# Substitutions in a nanobody against a response regulator receiver protein

A lone tyrosine is the only aromatic residue in the site studied on this Desulfovibrionaceae response regulator receiver protein. It shares a surface of helices and loops with several methionines, leucines and arginines.

Target sequence: MSIVLATARPEALAGFTKALADATGQDVAVAPSGAVTLEWVAAKAPALVVVDEGLPDHKPLDLVREIMMVSAMTLTAVITAMAEEEFHEEAEGYGVLMPLPPDPTPADGVELARRMSGI

Starting nanobody: QWQLVESGGGLVQAGGSLRLSCTASGFTVSDNVMGWYRQTAGNEREWVAFIIIGGTAYYADSVEGRFTISRDNAKNTVYLQMNSLKPEDTAVYYCAAKVRNYVTGSMHVYWGQGTPVTVSS

Predicted starting complex, target first:
Amino acid sequence: MSIVLATARPEALAGFTKALADATGQDVAVAPSGAVTLEWVAAKAPALVVVDEGLPDHKPLDLVREIMMVSAMTLTAVITAMAEEEFHEEAEGYGVLMPLPPDPTPADGVELARRMSGI
Amino acid sequence: QWQLVESGGGLVQAGGSLRLSCTASGFTVSDNVMGWYRQTAGNEREWVAFIIIGGTAYYADSVEGRFTISRDNAKNTVYLQMNSLKPEDTAVYYCAAKVRNYVTGSMHVYWGQGTPVTVSS
Repeated sequence: MSIVLATARPEALAGFTKALADATGQDVAVAPSGAVTLEWVAAKAPALVVVDEGLPDHKPLDLVREIMMVSAMTLTAVITAMAEEEFHEEAEGYGVLMPLPPDPTPADGVELARRMSGI
Repeated sequence: QWQLVESGGGLVQAGGSLRLSCTASGFTVSDNVMGWYRQTAGNEREWVAFIIIGGTAYYADSVEGRFTISRDNAKNTVYLQMNSLKPEDTAVYYCAAKVRNYVTGSMHVYWGQGTPVTVSS
């Protein structure tokens, strides 16, 4: 099982990323763009992709749709500044596991790990 | 127990039609993303179609215009209507679901057993 973090700001997410890696026992690989993310999903079928805002080549929900087209087994979570109700309306249909705030914390990483494990 | 069961596969002549069915147990198809994938010998499973919770359908370029995904909520079933079949459509077809546990918030992917489709020339 492996995790991909699609982000252009990996240093800003370091605390969250470490907590997620620790809680899942999985390495988290950083993809700097949607295109690299899709290449890695096609090659490795990761268990989870965390999609950040600010990617140079994809809006977050567009990338989620393309991930679904490449790998049925891959779950997604989205880092977003959208209000919870707006996110629900935009993202619920794509089966996104959960939204994350723009500055996700170590606690968010632990909660994400819990949701992907089915506990 | 949560499961998916496919049916409707078989042998068909090129240009013909088949309808595949996928019936879910333990969860509601309209509350979850449902999809169809297919696998030929020696290859990875490839995406064919999916239907999102709101009902919008998406198709692989190779089947768009020929295949239609739909759901019947009363029967808790997803269909794949396959028209204008080609020998290249020969594969084992799998139903898949990304199923949310609305009590815990967790999500898991379920697969059916697969239903073989053979399209003869």

All structures and binding effects described here are computed, and none is measured. Residues are numbered sequentially along each chain, without an antibody numbering scheme. Every substitution is made in the nanobody, whose binding loops are CDR1, CDR2 and CDR3. Each variant is built on and compared with the template, the best design so far.

(1) The first variant changes isoleucine 52 to leucine in CDR2, with glycine 105 to arginine and valine 109 to proline in CDR3. Ile52 rests on target Gly93 and Tyr94, Gly105 grazes target Leu97 and Arg115, and Val109 meets target Met73. The modelled interface deteriorates sharply, and the template stays. No reliable binding pose emerges, so contacts cannot show which substitution is responsible.

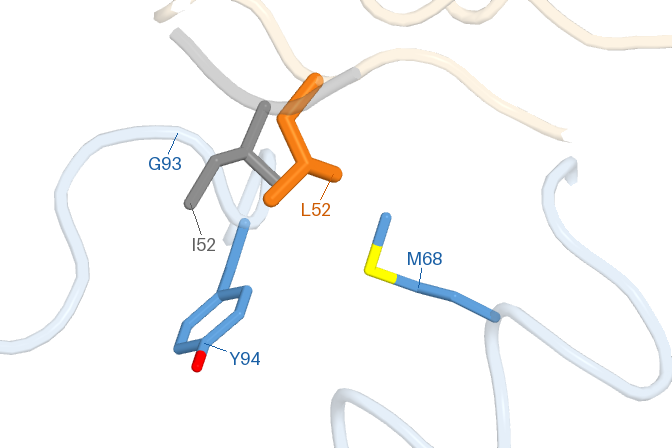
Isoleucine 52 to leucine, with the old side chain gray, the new one orange, and target Met68, Gly93 and Tyr94 blue. Here and below, any dashes link polar atoms that lie close in one sampled model; the text follows the consensus of the predictions, so the two can differ.

(2) Tyrosine 58 to arginine replaces a CDR2 ring lying against target Met69. The variant scores about the same and is not kept. Arg58 brings a positive charge close to target Arg65 at little apparent cost, which suggests a tolerant position.

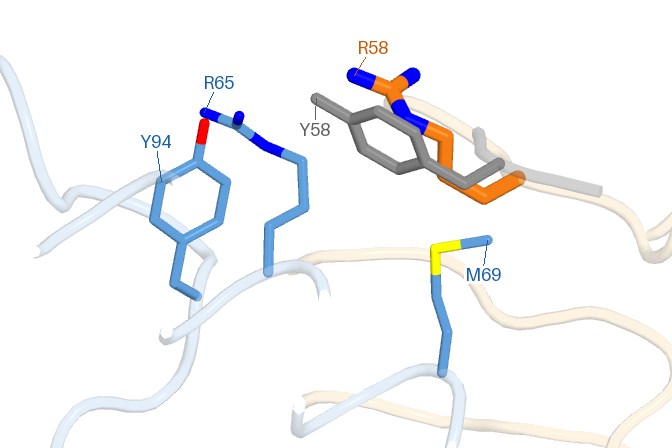
Tyrosine 58 to arginine, beside target Arg65, Met69 and Tyr94.

(3) In CDR1, valine 33 to leucine lengthens a side chain touching target Met68 and Tyr94. The modelled interface is essentially no better or worse, and valine stays. Leu33 contacts only Tyr94, so its extra carbon appears to add no useful packing.

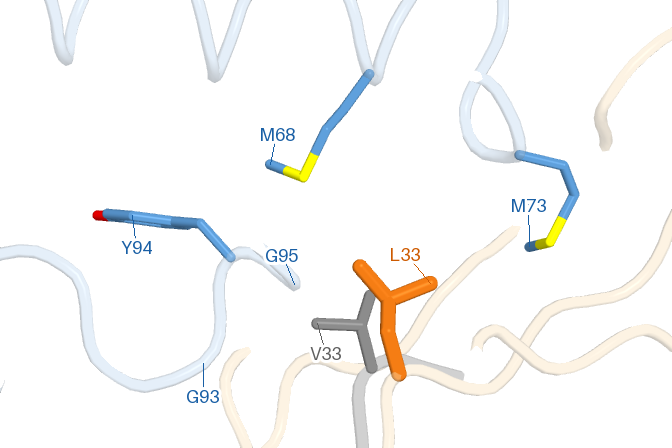
Valine 33 to leucine, with target Met68, Met73 and Tyr94.

(4) Isoleucine 52 to leucine now accompanies arginine 100 to asparagine and threonine 104 to tyrosine, both in CDR3. Ile52 covers target Gly93 and Tyr94, Arg100 hydrogen-bonds to the backbone of target Val96 and Leu97, and the Thr104 backbone bonds to target Arg114. This variant is far inferior by the score and is discarded. Its placement on the target is uncertain. Leu52 is a suspect because variant 1 shares it, but neither variant isolates it.

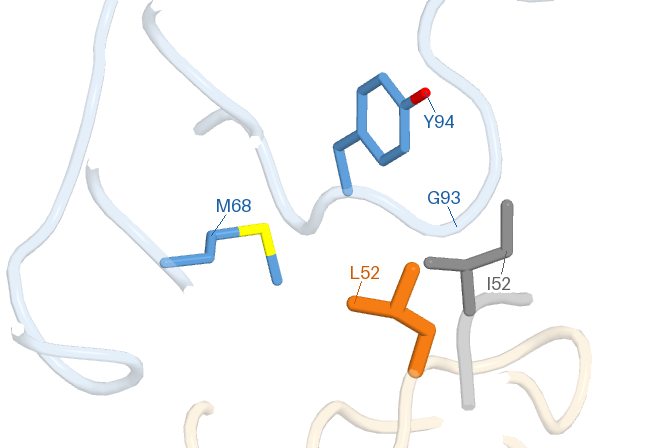
Isoleucine 52 to leucine, near target Met68, Gly93 and Tyr94.

(5) This variant combines isoleucine 52 to tyrosine, tyrosine 58 to tryptophan and arginine 100 to lysine. On the target, the old residues respectively engage Gly93 and Tyr94, Met69, and the backbone of Val96 and Leu97. The modelled interface deteriorates, leaving the template in place. Larger rings may crowd CDR2, and lysine may not reproduce arginine's hydrogen bonds, but without a dependable pose both ideas are conjecture.

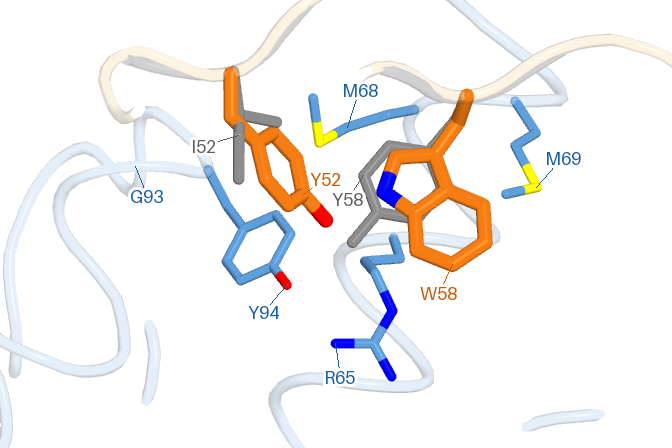
Isoleucine 52 to tyrosine and tyrosine 58 to tryptophan, overlaid on the template's pose near target Arg65, Met69 and Tyr94.

(6) CDR3 receives tyrosine 102 to arginine, glycine 105 to glutamate and serine 106 to threonine. Tyr102 has no stable target contact, Gly105 skims target Leu97 and Arg115, and Ser106 lies against target Arg115 and Gly118. The modelled interface improves, and this variant becomes the template. Glu105 and Thr106 both rest on Arg115, Arg102 lightly touches target Glu92, and binder Val109 gains contact with target Ile119. Each new charge sits near an opposite one, which may help, although no single substitution can be credited.

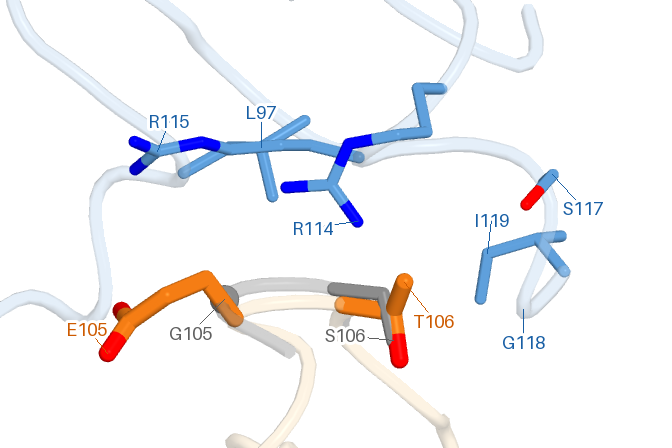
Serine 106 to threonine and glycine 105 to glutamate, with target Leu97, Arg115, Gly118 and Ile119.

(7) Threonine 104 to tyrosine alters a residue whose backbone hydrogen-bonds to target Arg114. By the score the variant is level with the template, which is retained. The bond persists, presumably because it needs no particular side chain. Binder Ile53 and Val109 lose contact with target Glu92 and Ile119, respectively, with little effect.

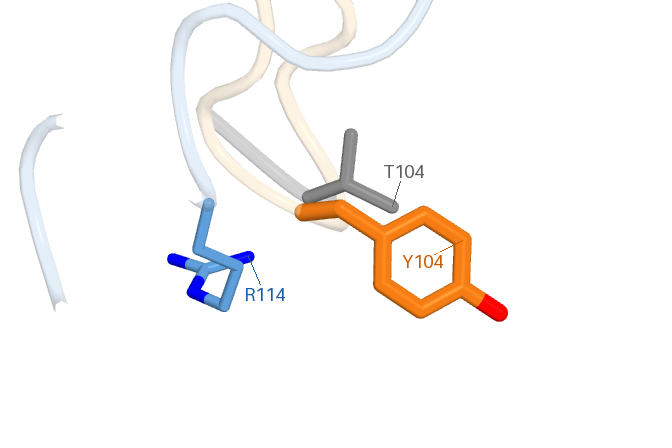
Threonine 104 to tyrosine, beside target Arg114.

(8) In CDR2, phenylalanine 50 to methionine exchanges a rigid ring on target Met68 and Met69 for a flexible chain. The result is superior by the score and is carried forward. Met50 preserves those contacts and also reaches target Ala72, perhaps because it conforms more closely to the hydrophobic patch in this template.

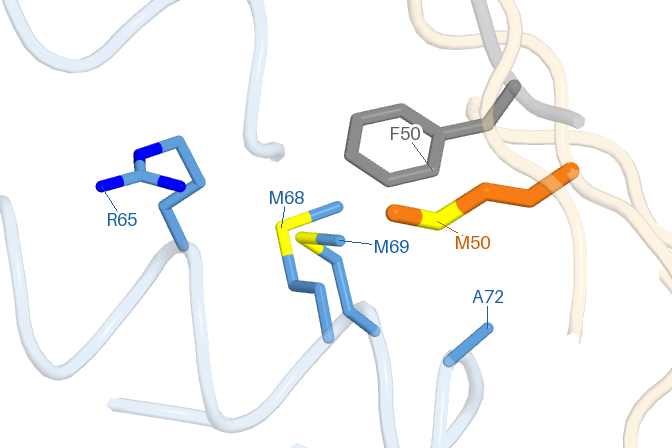
Phenylalanine 50 to methionine, with target Met68, Met69 and Ala72.

(9) Glycine 35 to valine adds a side chain in CDR1, where the binder only brushes target Met73. The modelled interface improves, and Val35 joins the template. It sits against target Ala72 and Met73, probably filling space that glycine leaves empty. Binder framework Trp47 gains contact with Ala72 and a hydrogen bond to the target Met69 backbone. Meanwhile, binder Val33 loses target Met68, and binder Tyr37 loses a bond to the Ala72 backbone.

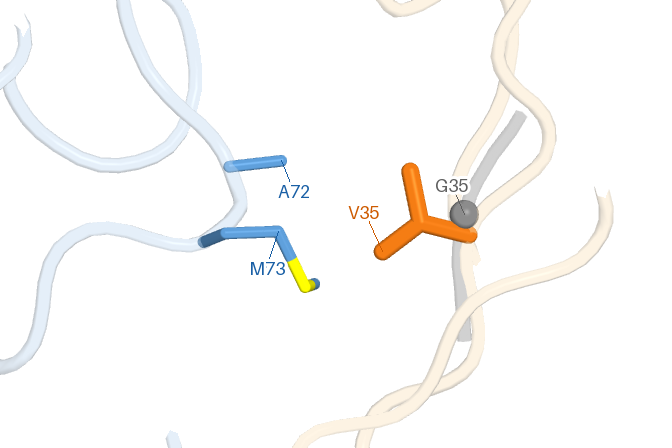
Glycine 35 to valine, next to target Ala72 and Met73.

(10) Valine 35 to tyrosine is combined with arginine 100 to serine and glutamate 105 to aspartate. Val35 touches target Ala72 and Met73, Arg100 bonds to the backbone of target Val96 and Leu97, and Glu105 leans on target Arg115. The modelled interface deteriorates greatly, and the variant is dropped. Tyr35 keeps valine's contacts and bonds to the Ala72 backbone, and Asp105 stays on Arg115, but Ser100 has no lasting contact. Binder Trp47 loses its hydrogen bond, and binder Met50 leaves Ala72. The missing arginine and crowding by tyrosine could both contribute.

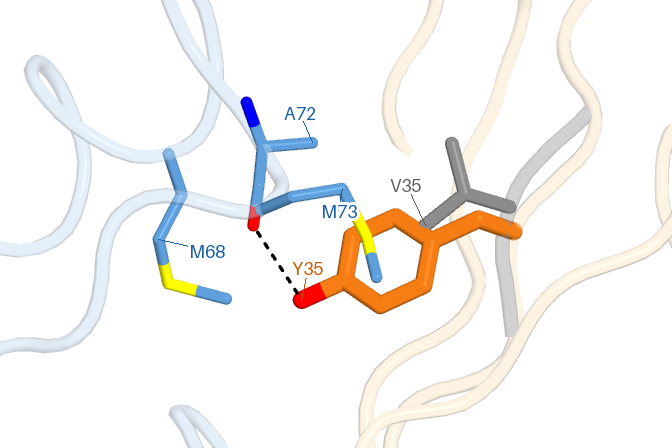
Valine 35 to tyrosine, with target Met68, Ala72 and Met73.

(11) Lysine 98 to serine shortens a CDR3 residue that hydrogen-bonds to the backbone of target Ala72 and Thr74 while lying along target Met73 and Leu75. The variant is far inferior by the score, so lysine remains. Ser98 only grazes Met73 and Leu75, and binder Val35 loses Met73. Lysine apparently does two jobs: its carbon chain covers nonpolar surface, and its amino group reaches backbone carbonyls.

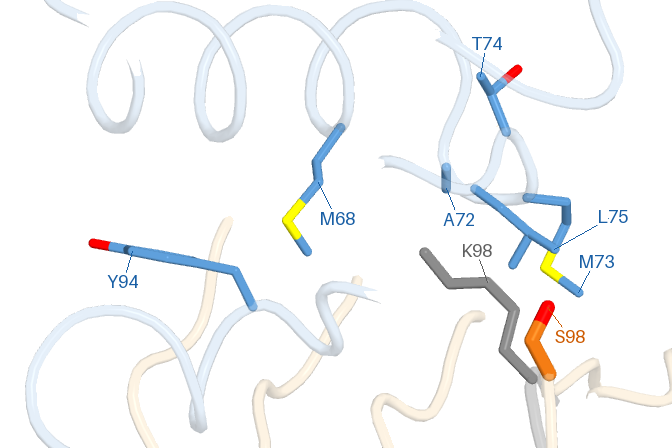
Lysine 98 to serine, among target Ala72, Met73, Thr74 and Leu75.

(12) Methionine 50 to threonine shrinks a side chain that now rests on target Met68 and Ala72. The score hardly moves, and the template is retained. Thr50 makes only marginal contact with them, and binder Trp47 loses its bond to target Met69. Close packing at position 50 may matter less once Val35 is present.

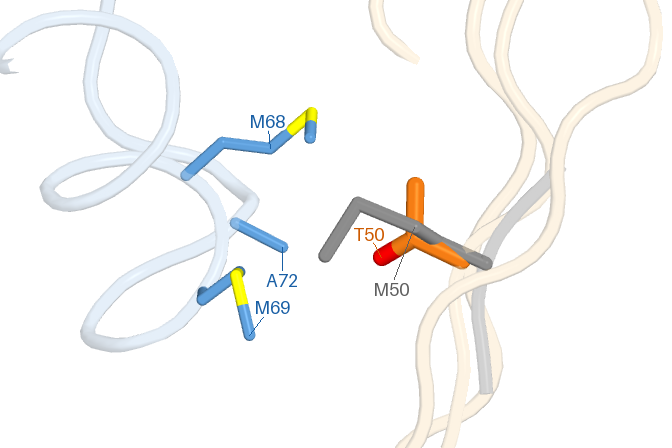
Methionine 50 to threonine, near target Met68, Met69 and Ala72.

(13) Arginine 100 to valine replaces a side chain that bonds to the backbone of target Val96 and Leu97 but lies near the like charge of target Arg115. The modelled interface deteriorates, and arginine stays. Val100 makes no consistent contact, while binder Glu105 forms a salt bridge with Arg115 and approaches the like-charged target Glu111. The lost hydrogen bonds seem to outweigh any relief of repulsion between the arginines.

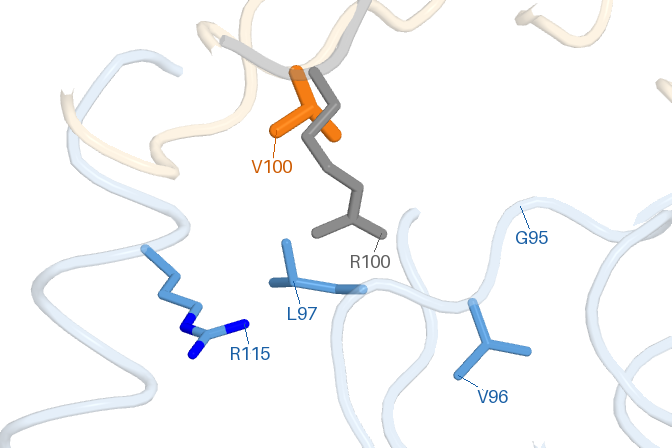
Arginine 100 to valine, with target Val96, Leu97 and Arg115.

(14) Isoleucine 52 to lysine introduces a charge where the template contacts target Met68, Gly93 and Tyr94. By the score this variant is far inferior, and it is set aside. Lys52 retains Gly93 and Tyr94 but loses Met68, which binder Val33 picks up, and binder Trp47 parts from target Ala72. This largely nonpolar spot probably suits isoleucine's compact, branched shape better than a long, charged chain.

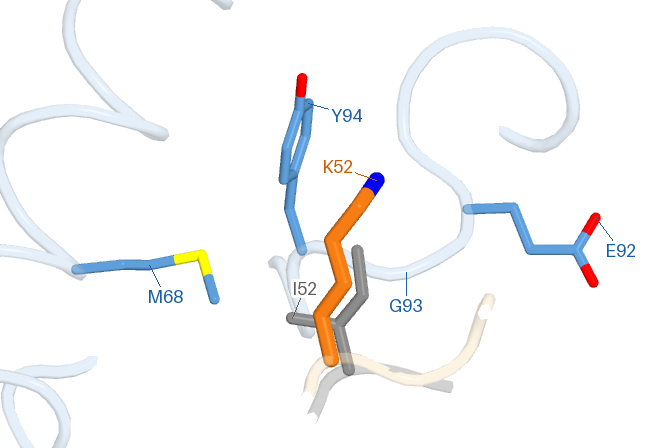
Isoleucine 52 to lysine, beside target Met68, Glu92, Gly93 and Tyr94.

(15) Aspartate 31 to glutamate in CDR1 accompanies methionine 50 to phenylalanine and isoleucine 53 to valine in CDR2. Asp31 has no persistent target contact, Met50 touches target Met68 and Ala72, and Ile53 meets target Gly93 through packing and a backbone-to-backbone hydrogen bond. The variant roughly ties with the template and is not adopted. Glu31 remains unengaged, Val53 preserves the Gly93 interactions, and Phe50 covers target Met68, Met69 and Ala72. Binder Val33 gains target Tyr94, while binder Tyr37 loses Ala72. Methionine's earlier advantage may depend on its neighbours.

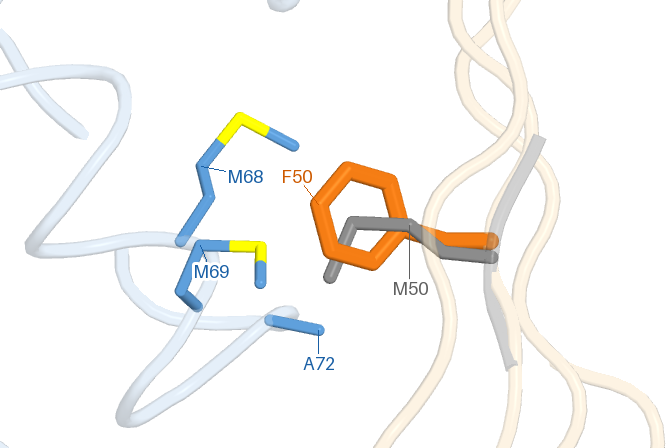
Methionine 50 to phenylalanine, with target Met68, Met69 and Ala72.

(16) Threonine 106 to isoleucine removes a hydroxyl from a CDR3 residue resting on target Arg115. The modelled interface holds about steady, and threonine stays. Ile106 keeps the contact, suggesting that the hydroxyl is dispensable. A new salt bridge from binder Glu105 to Arg115 brings no evident benefit.

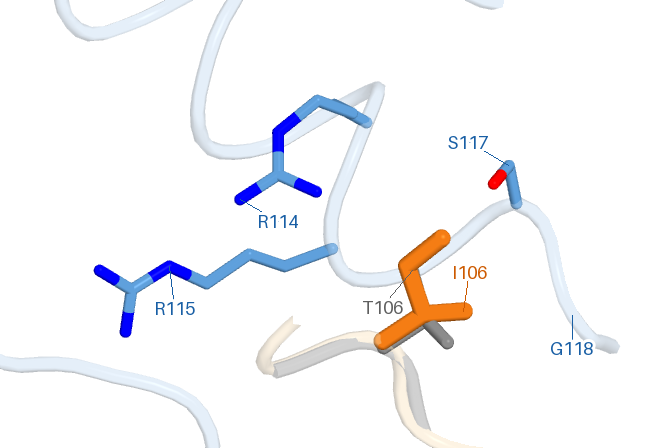
Threonine 106 to isoleucine, near target Arg114, Arg115 and Gly118.

The best design overall is variant 9, which is far superior to the start by the score and has a confidently predicted interface. It carries glycine 35 to valine, phenylalanine 50 to methionine, tyrosine 102 to arginine, glycine 105 to glutamate and serine 106 to threonine.

Final nanobody: QWQLVESGGGLVQAGGSLRLSCTASGFTVSDNVMVWYRQTAGNEREWVAMIIIGGTAYYADSVEGRFTISRDNAKNTVYLQMNSLKPEDTAVYYCAAKVRNRVTETMHVYWGQGTPVTVSS

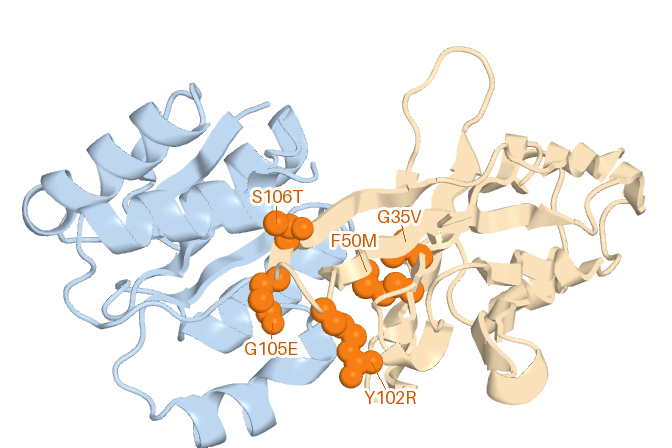
The final complex, with the target pale blue, the binder pale orange and side chains that differ from the start as orange spheres.

Against this target, the predictions favor a binder that covers the methionine-rich surface and reaches exposed backbone with long hydrogen-bond donors. Binder Lys98 and Arg100 supply those donors, addressing the target loops around Thr74 and Val96. Binder position 52 favors isoleucine over target Met68, Gly93 and Tyr94, and position 35 favors a small hydrophobic side chain, valine, against target Ala72 and Met73. The binder's Tyr37, Trp47, Met107 and Trp111 extend this cover, although none is varied. Its Arg102, Glu105 and Thr106 are favored as a group near target Glu92 and Arg115.

Binder positions 33, 58, 104 and 106 accept the single substitutions tried, as does position 50 once Val35 is present. The predictions disfavor shortening Lys98 or Arg100 and placing lysine at position 52. Leucine or tyrosine at 52 and tyrosine at 35 also warrant caution, though they appear only alongside other substitutions.